# Designing a nanobody against an IS110 family transposase

The target is an IS110 family transposase from Bacillota, possibly a single domain of it.

Target sequence: MKSILSVGMDVHKNSFSLCAYDGYTGEIVSESTFASDVKLVIKFIETLKSRYENDVEIKCGYEAGCLGYSLYKSLTARGVDCIILAPTTMQVSAKIRW

Starting nanobody, numbered sequentially rather than by an antibody scheme: EVQLVESGGGLVQPGGSLRLSCTASGMTFRYNPSGWYRQAPGNQRELAATISPTGRTKYADSVKGRFTISRDKNTVYLQMNSLKPEDTAVYYCHLNALDRGINEVDYWGQGTQVTVSS

Predicted complex (target, then binder):
């Protein structure tokens, strides 16, 4: 069975916070906060893919906000499987809070 | 601080078995590549067995069919069966972890001696 990682992104003007969760256990696999630079998001995702020997499905998501659709376009253009959540939709990680 | 502590080494007769354990503090084996390496006197450290985050295992040809790597959240194991004098070495636990999501860091245990002798 192929591994699944869900990456929640908390998007701010000057920083991105990413958290990757195992799709079956809900446990945090990796997390990082860095500058609001799409290339760093790509590096975060590619690092995970490499460690899983490309035997993983990764889906990213973030709430629509001031960056709106432009971040989605940038990520999709670089091959990232990404979705935009409604402004009031909680990320999966927020729902799993212990 | 990540610390790896090996146990289970010792003296065993040819044909015997040993089970090595390595416990991690401050880190998990489940989502991080890990494994066992060994170094005999006069030789370079060599891979014995590895296990990936997806559970995929790899073994050195010299141990295939005799050694089995496995893990749980905090511990990685090496079951060593049908031991031969050639398996005599210091066995090191290895963990490849991420620091801040994008920087790979290698951690090594201090090693446990395995001696196979009559």
């Amino acid at each position: 069975m192929k591994s699944i990682l869900s990456v929640g992104m908390d998007v701010h003007k000057n920083s991105f916070s990413l958290c990757a969760y195992d799709g079956y256990t809900g446990e945090i696999v990796s997390e990082s906060t860095f500058a609001s630079d799409v290339k760093l998001v790509i590096k975060f995702i590619e690092t995970l893919k490499s460690r899983y020997e490309n035997d993983v499905e990764i889906k990213c998501g973030y709430e629509a906000g001031c960056l709106g659709y432009s971040l989605y376009k940038s990520l999709t253009a670089r091959g990232v499987d990404c979705i935009i959540l409604a402004p009031t939709t909680m990320q999966v990680s927020a729902k799993i809070r212990w | 601080e990540v610390q790896l502590v090996e146990s289970g080494g010792g003296l065993v007769q040819p044909g015997g078995s040993l089970r090595l354990s390595c416990t991690a503090s401050g880190m998990t084996f489940r989502y991080n590549p890990s494994g066992w390496y060994r170094q005999a006197p006069g030789n370079q450290r060599e891979l014995a067995a590895t296990i990936s985050p997806t559970g995929r295992t790899k073994y050195a040809d010299s141990v295939k069919g005799r050694f089995t790597i496995s893990r749980d959240k905090n511990t990685v194991y090496l079951q060593m069966n049908s031991l031969k004098p050639e398996d005599t070495a210091v066995y090191y636990c290895h963990l490849n972890a991420l620091d801040r999501g994008i920087n790979e860091v290698d951690y090594w245990g201090q090693g446990t001696q395995v001696t196979v002798s009559s």

Every structure and every shift in binding described here comes from computation, not from experiment.

## Pro33Gly

What happens if the binder's CDR1 takes the mutation Pro33Gly? The variant ranks far lower than the parent, the best design so far, and is dropped. Pro33 packs against Arg51 on a target helix, while the glycine variant has no reliable pose. Glycine removes that packing surface and loosens the backbone, and either effect could be responsible.

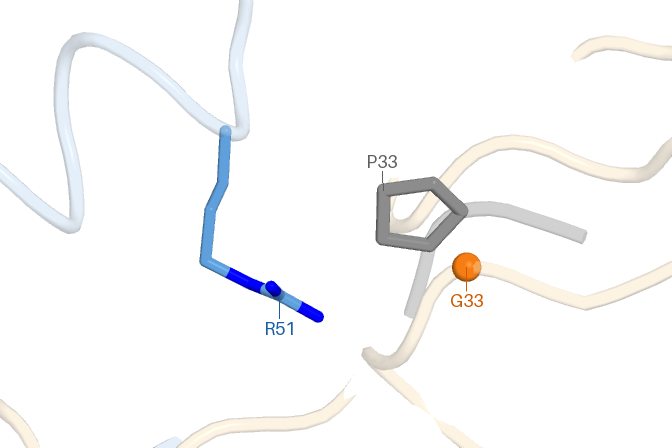
Pro33Gly beside target Arg51, with the old side chain in gray, the new one in orange and target residues in blue. These views use one predicted model apiece and draw its polar contacts as dashes; the description keeps to bonds found in a majority of the models.

## Asn96Asp

How does the binder respond to Asn96Asp in CDR3? Computed binding stays about level, so the parent is kept. Asn96 hydrogen bonds to target Arg51, partly through backbone. Aspartate keeps the backbone bond and turns the side-chain interaction into a salt bridge. The cost of drawing a charge out of water may offset the added attraction.

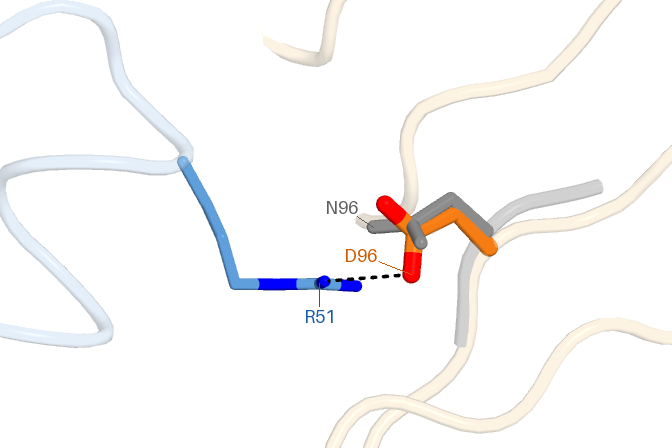
Asn96Asp with target Arg51.

## Pro53Leu

And Pro53Leu, in CDR2? It ranks about the same and is not adopted. Leucine rests against target Arg51 and Tyr52 as proline does, suggesting that either aliphatic side chain can serve. Nearby, target Glu53 gains a hydrogen bond from binder Thr54 and loses its salt bridge with binder Lys58.

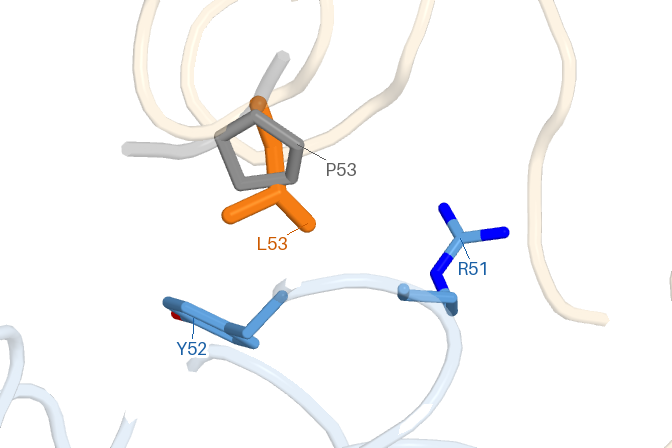
Pro53Leu with target Arg51 and Tyr52.

## Thr54His

What does Thr54His do, one position further along CDR2? Computed binding goes up, and this variant becomes the parent. Threonine packs only on target Tyr52, whereas histidine also reaches Ser3 and Asp55 and hydrogen bonds to the latter. A larger, polar ring seems to suit this mix of aromatic and acidic surface.

Other contacts shift too. Binder Ser52 loses its hydrogen bond to target Glu53, binder Ile102 picks up target Phe34 and Leu40, and binder Asn103 bonds to target Lys43, so the gain may not be entirely local.

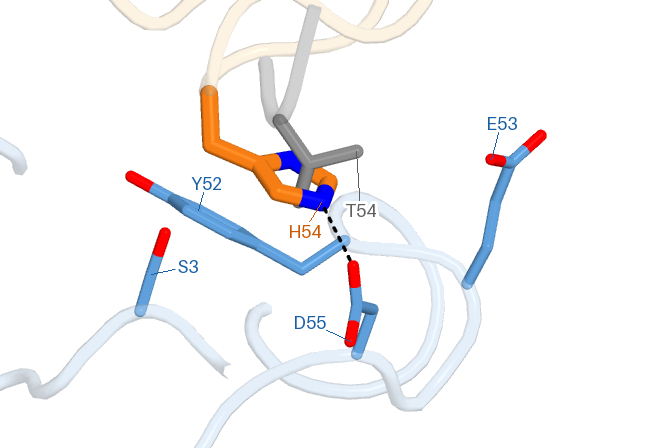
Thr54His with target Ser3, Tyr52, Glu53 and Asp55.

## Ile102Thr

Where does Ile102Thr, in CDR3, leave the design? The ranking hardly moves, and the parent stays. Isoleucine lies against target Phe34, Leu40 and Lys43, while the smaller, more polar threonine lies against Lys43 and Phe44. Binder Asn103 also loses its bond to target Lys43. Apparently this patch can be covered in more than one way.

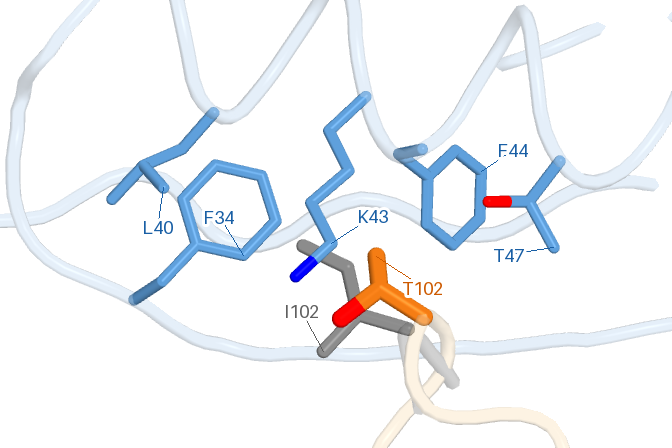
Ile102Thr with target Phe34, Leu40, Lys43, Phe44 and Thr47.

## Pro33Glu

Back in CDR1, what should we expect from Pro33Glu? Computed binding goes down sharply, and the mutation is discarded. Proline's packing on target Arg51 gives way to a complex that cannot be modelled with confidence. An acid beside an arginine sounds attractive, but since glycine also fares badly here, proline's compact shape or rigid backbone probably matters more than charge.

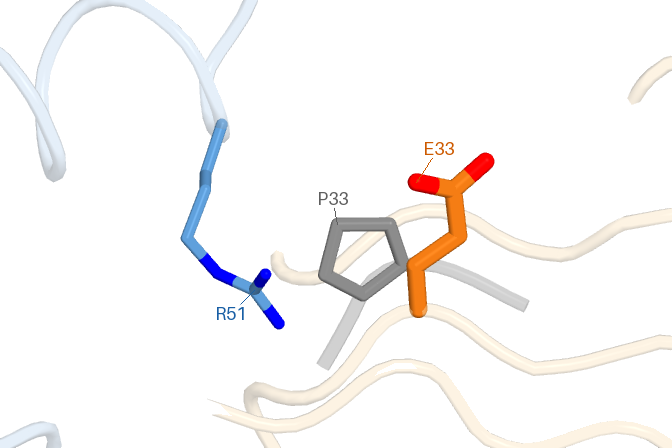
Pro33Glu with target Arg51.

## Pro53Phe

What follows from placing an aromatic ring in CDR2 with Pro53Phe? This variant ranks far below the parent and is set aside. Proline fits against target Arg51 and Tyr52, but with phenylalanine no dependable pose emerges. Leucine's neutral result, albeit in the earlier parent, suggests that the trouble is the broad, rigid ring more than the loss of proline.

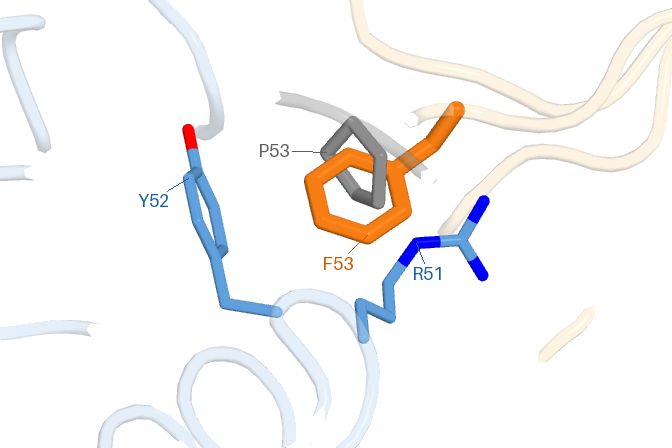
Pro53Phe with target Arg51 and Tyr52.

## Arg30Pro

How does Arg30Pro in CDR1 compare with the parent? It ranks lower, so arginine remains. Binder Arg30 forms a salt bridge with Glu27 in a target loop, whereas proline makes no lasting contact with the target. Binder Ile102 also slips off target Leu40. The missing charge pair is the simplest explanation, though proline may reshape CDR1 as well.

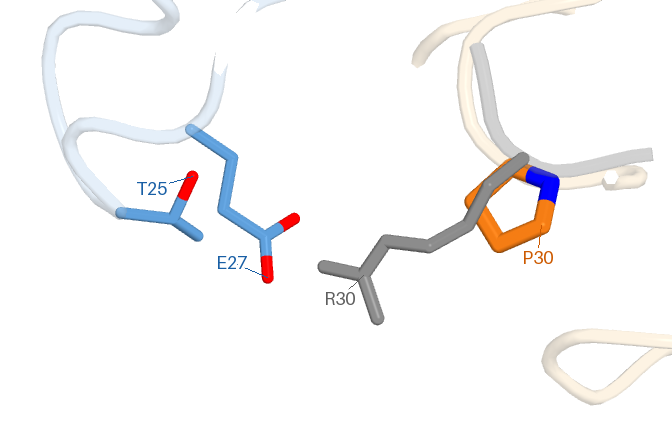
Arg30Pro with target Thr25 and Glu27.

## Arg30Phe and Gly101Asp

What if Arg30Phe in CDR1 is paired with Gly101Asp in CDR3? Computed binding goes down steeply, and neither is kept. In the parent, Arg30 pairs with target Glu27, and Gly101 only grazes target Ser30, Glu31, Ser32 and Phe44. The variant has no trustworthy pose. Phenylalanine cannot form the salt bridge, and aspartate might be repelled by target Glu31, but this step cannot separate their effects.

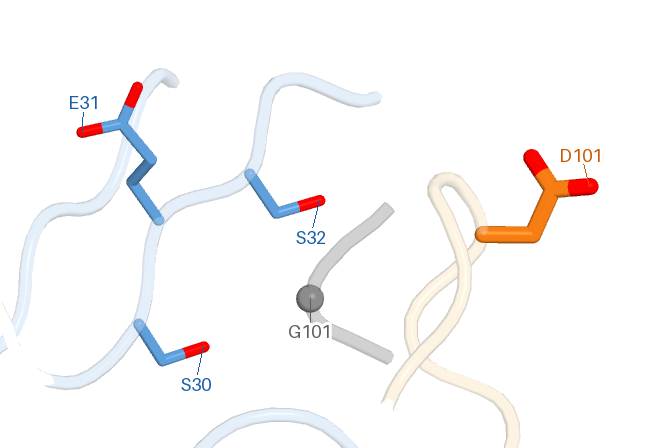
Gly101Asp near target Ser30, Glu31 and Ser32, with the variant overlaid on the parent's pose.

## Pro53Trp

What becomes of the design with Pro53Trp in CDR2? It ranks much lower, leaving the parent in place. Where proline sits against target Arg51 and Tyr52, tryptophan yields no convincing arrangement of the complex. Together with phenylalanine, this points to a site that accepts a modest aliphatic group but has little room for an aromatic one.

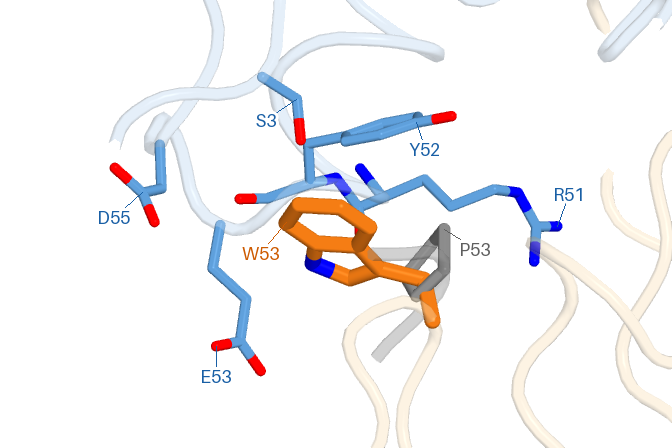
Pro53Trp with target Ser3, Arg51, Tyr52, Glu53 and Asp55.

## Gly101Lys

What about Gly101Lys in CDR3? Up goes computed binding, and the lysine is carried forward alongside His54. Glycine brushes target Ser30, Glu31, Ser32 and Phe44, while lysine merely skims target Lys43. Binder Ile102 gains packing on target Thr47, and binder Asn103 loses its hydrogen bond to Lys43. These contacts do not explain the gain well. Replacing a flexible glycine may help CDR3 settle into a useful shape.

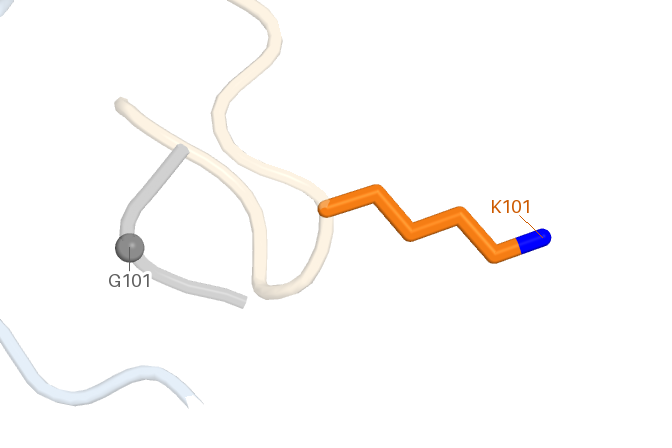
Gly101Lys, with the earlier binder overlaid on the variant's pose and no target residue near enough to be drawn.

## Ser52Arg and Ala97Trp

How do Ser52Arg in CDR2 and Ala97Trp in CDR3 fare together? The pair ranks higher, and both join the parent. Serine hardly reaches target Glu53, but arginine lies along it, forms a salt bridge with it and hydrogen bonds to the backbone of target Arg51. Binder position 97 makes only glancing contact with Arg51, whether it is alanine or tryptophan.

Binder His54 now packs on target Glu53 and hydrogen bonds to it instead of Asp55, which also loses a salt bridge with binder Arg56. Framework Lys73 regains its salt bridge with target Glu27. A long, positive side chain suits this acidic loop, but without either mutation tested alone, the credit cannot be given to Arg52.

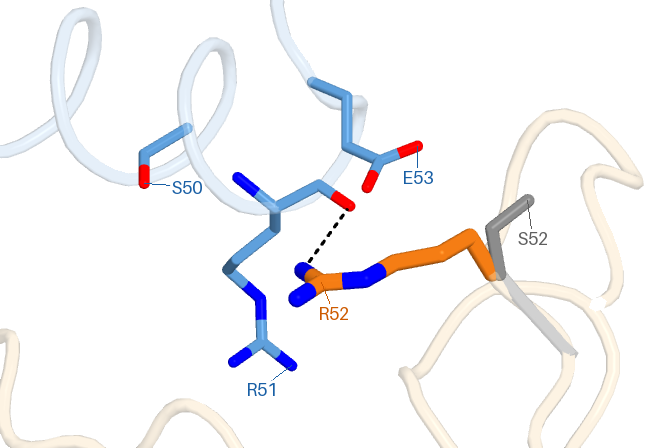
Ser52Arg with target Ser50, Arg51 and Glu53.

## Pro33Tyr and Asn96Gln

What comes of combining Pro33Tyr in CDR1 with Asn96Gln in CDR3? The result ranks far lower, and the parent is unchanged. Both original residues engage target Arg51, proline by packing and asparagine by hydrogen bonding, and the variant cannot be placed reliably. Losing Pro33 could be enough, given the earlier steps, but the longer glutamine may contribute.

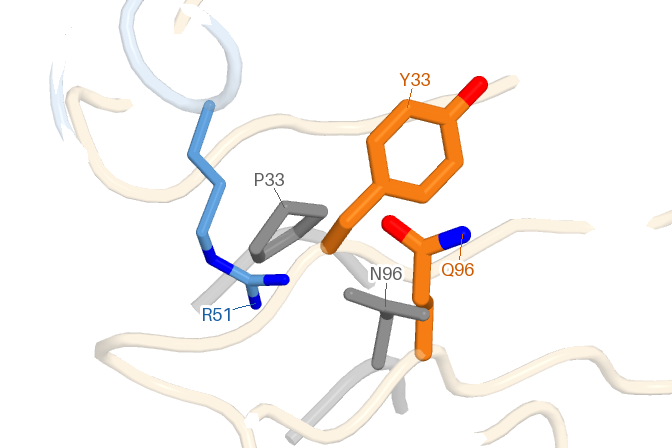
Pro33Tyr and Asn96Gln with target Arg51.

## Leu98Trp

What is the effect of enlarging a CDR3 side chain with Leu98Trp? Computed binding goes down by a wide margin, so leucine stays. Leu98 nestles against Thr47, Leu48 and Arg51 on the target helix. Tryptophan keeps these partners and adds target Ser30 and Phe44, yet binder Arg52 loses its bond to the Arg51 backbone, and binder Glu104 stops packing on Thr47 and Arg51. The bulky ring probably wedges its neighbours away, so touching more of the target need not help.

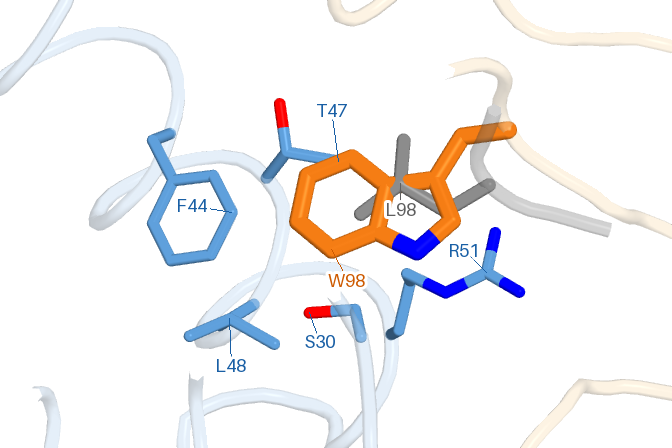
Leu98Trp with target Ser30, Phe44, Thr47, Leu48 and Arg51.

## Leu98Val

And shrinking the same side chain, with Leu98Val? Valine ranks lower than leucine and is not retained. It still meets target Thr47 and Arg51 but no longer reaches Leu48, and binder Glu104 again loses its packing on Thr47 and Arg51. With both a larger and a smaller hydrophobic residue doing worse, this site appears to select for fit.

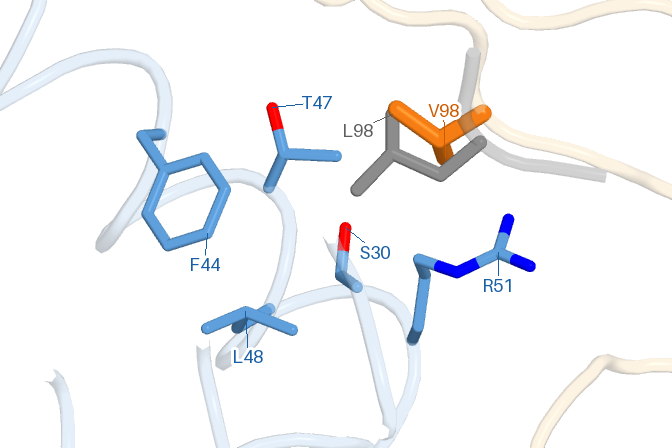
Leu98Val with target Ser30, Phe44, Thr47, Leu48 and Arg51.

## Asn32Val and Leu98Asp

What happens when Asn32Val in CDR1 accompanies Leu98Asp in CDR3? Computed binding goes down markedly, and both mutations are dropped. In the parent, Asn32 hydrogen bonds to target Arg51, and Leu98 packs on Thr47, Leu48 and Arg51. No credible pose is found for the variant. Valine's side chain cannot hydrogen bond, and aspartate brings charge to a largely nonpolar contact, so either or both could be responsible.

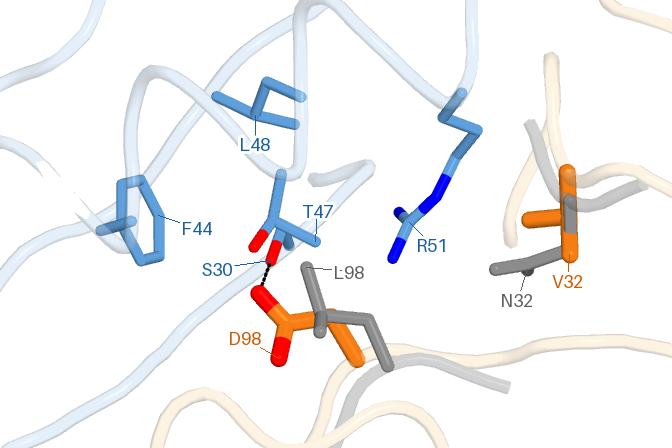
Leu98Asp and Asn32Val with target Ser30, Phe44, Thr47, Leu48 and Arg51.

## What this target wants from a binder

The best design carries Ser52Arg, Thr54His, Ala97Trp and Gly101Lys. It ranks far higher than the starting nanobody, and its interface is predicted with confidence.

Final sequence: EVQLVESGGGLVQPGGSLRLSCTASGMTFRYNPSGWYRQAPGNQRELAATIRPHGRTKYADSVKGRFTISRDKNTVYLQMNSLKPEDTAVYYCHLNWLDRKINEVDYWGQGTQVTVSS

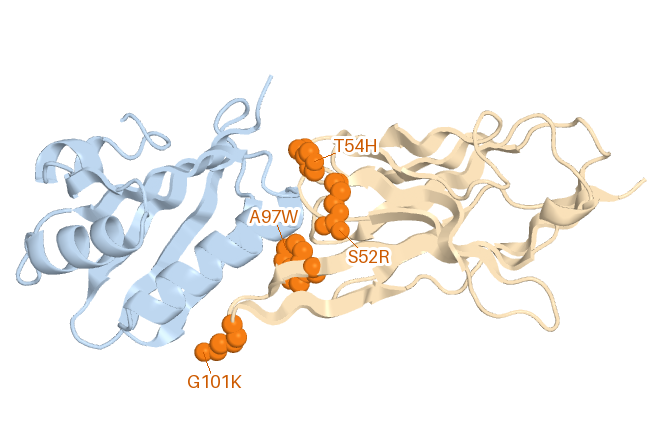
The whole final complex, with the target in pale blue, the binder in pale orange and side chains that differ from the start as orange spheres.

The predictions favor a binder that closely surrounds target Arg51. Binder Pro33, Pro53 and Leu98 supply compact nonpolar packing, Asn32 and Asn96 supply hydrogen bonds, and Glu104 supplies a salt bridge. Proline is preferred at position 33 and leucine at 98, while position 53 tolerates leucine and position 96 aspartate.

On either side, the predictions favor positive and polar groups facing the target's acidic loops. Binder Arg30 and Lys73 pair with target Glu27, beside the packing and hydrogen bonds of binder Tyr31. Binder Arg52, Arg56 and Lys58 pair with target Glu53, and His54 spans target Tyr52, Glu53 and Asp55.

In CDR3, Arg100 hydrogen bonds to the target strand at Thr33, and Ile102 covers target Phe34, Lys43, Phe44 and Thr47, although threonine does about as well in an earlier parent. Lysine is favored over glycine at position 101, perhaps indirectly, and the separate value of Trp97 is unknown.

The changes to avoid, on these predictions, are replacing Pro33, giving up Arg30, putting an aromatic ring at position 53, and making Leu98 either bulkier or shorter.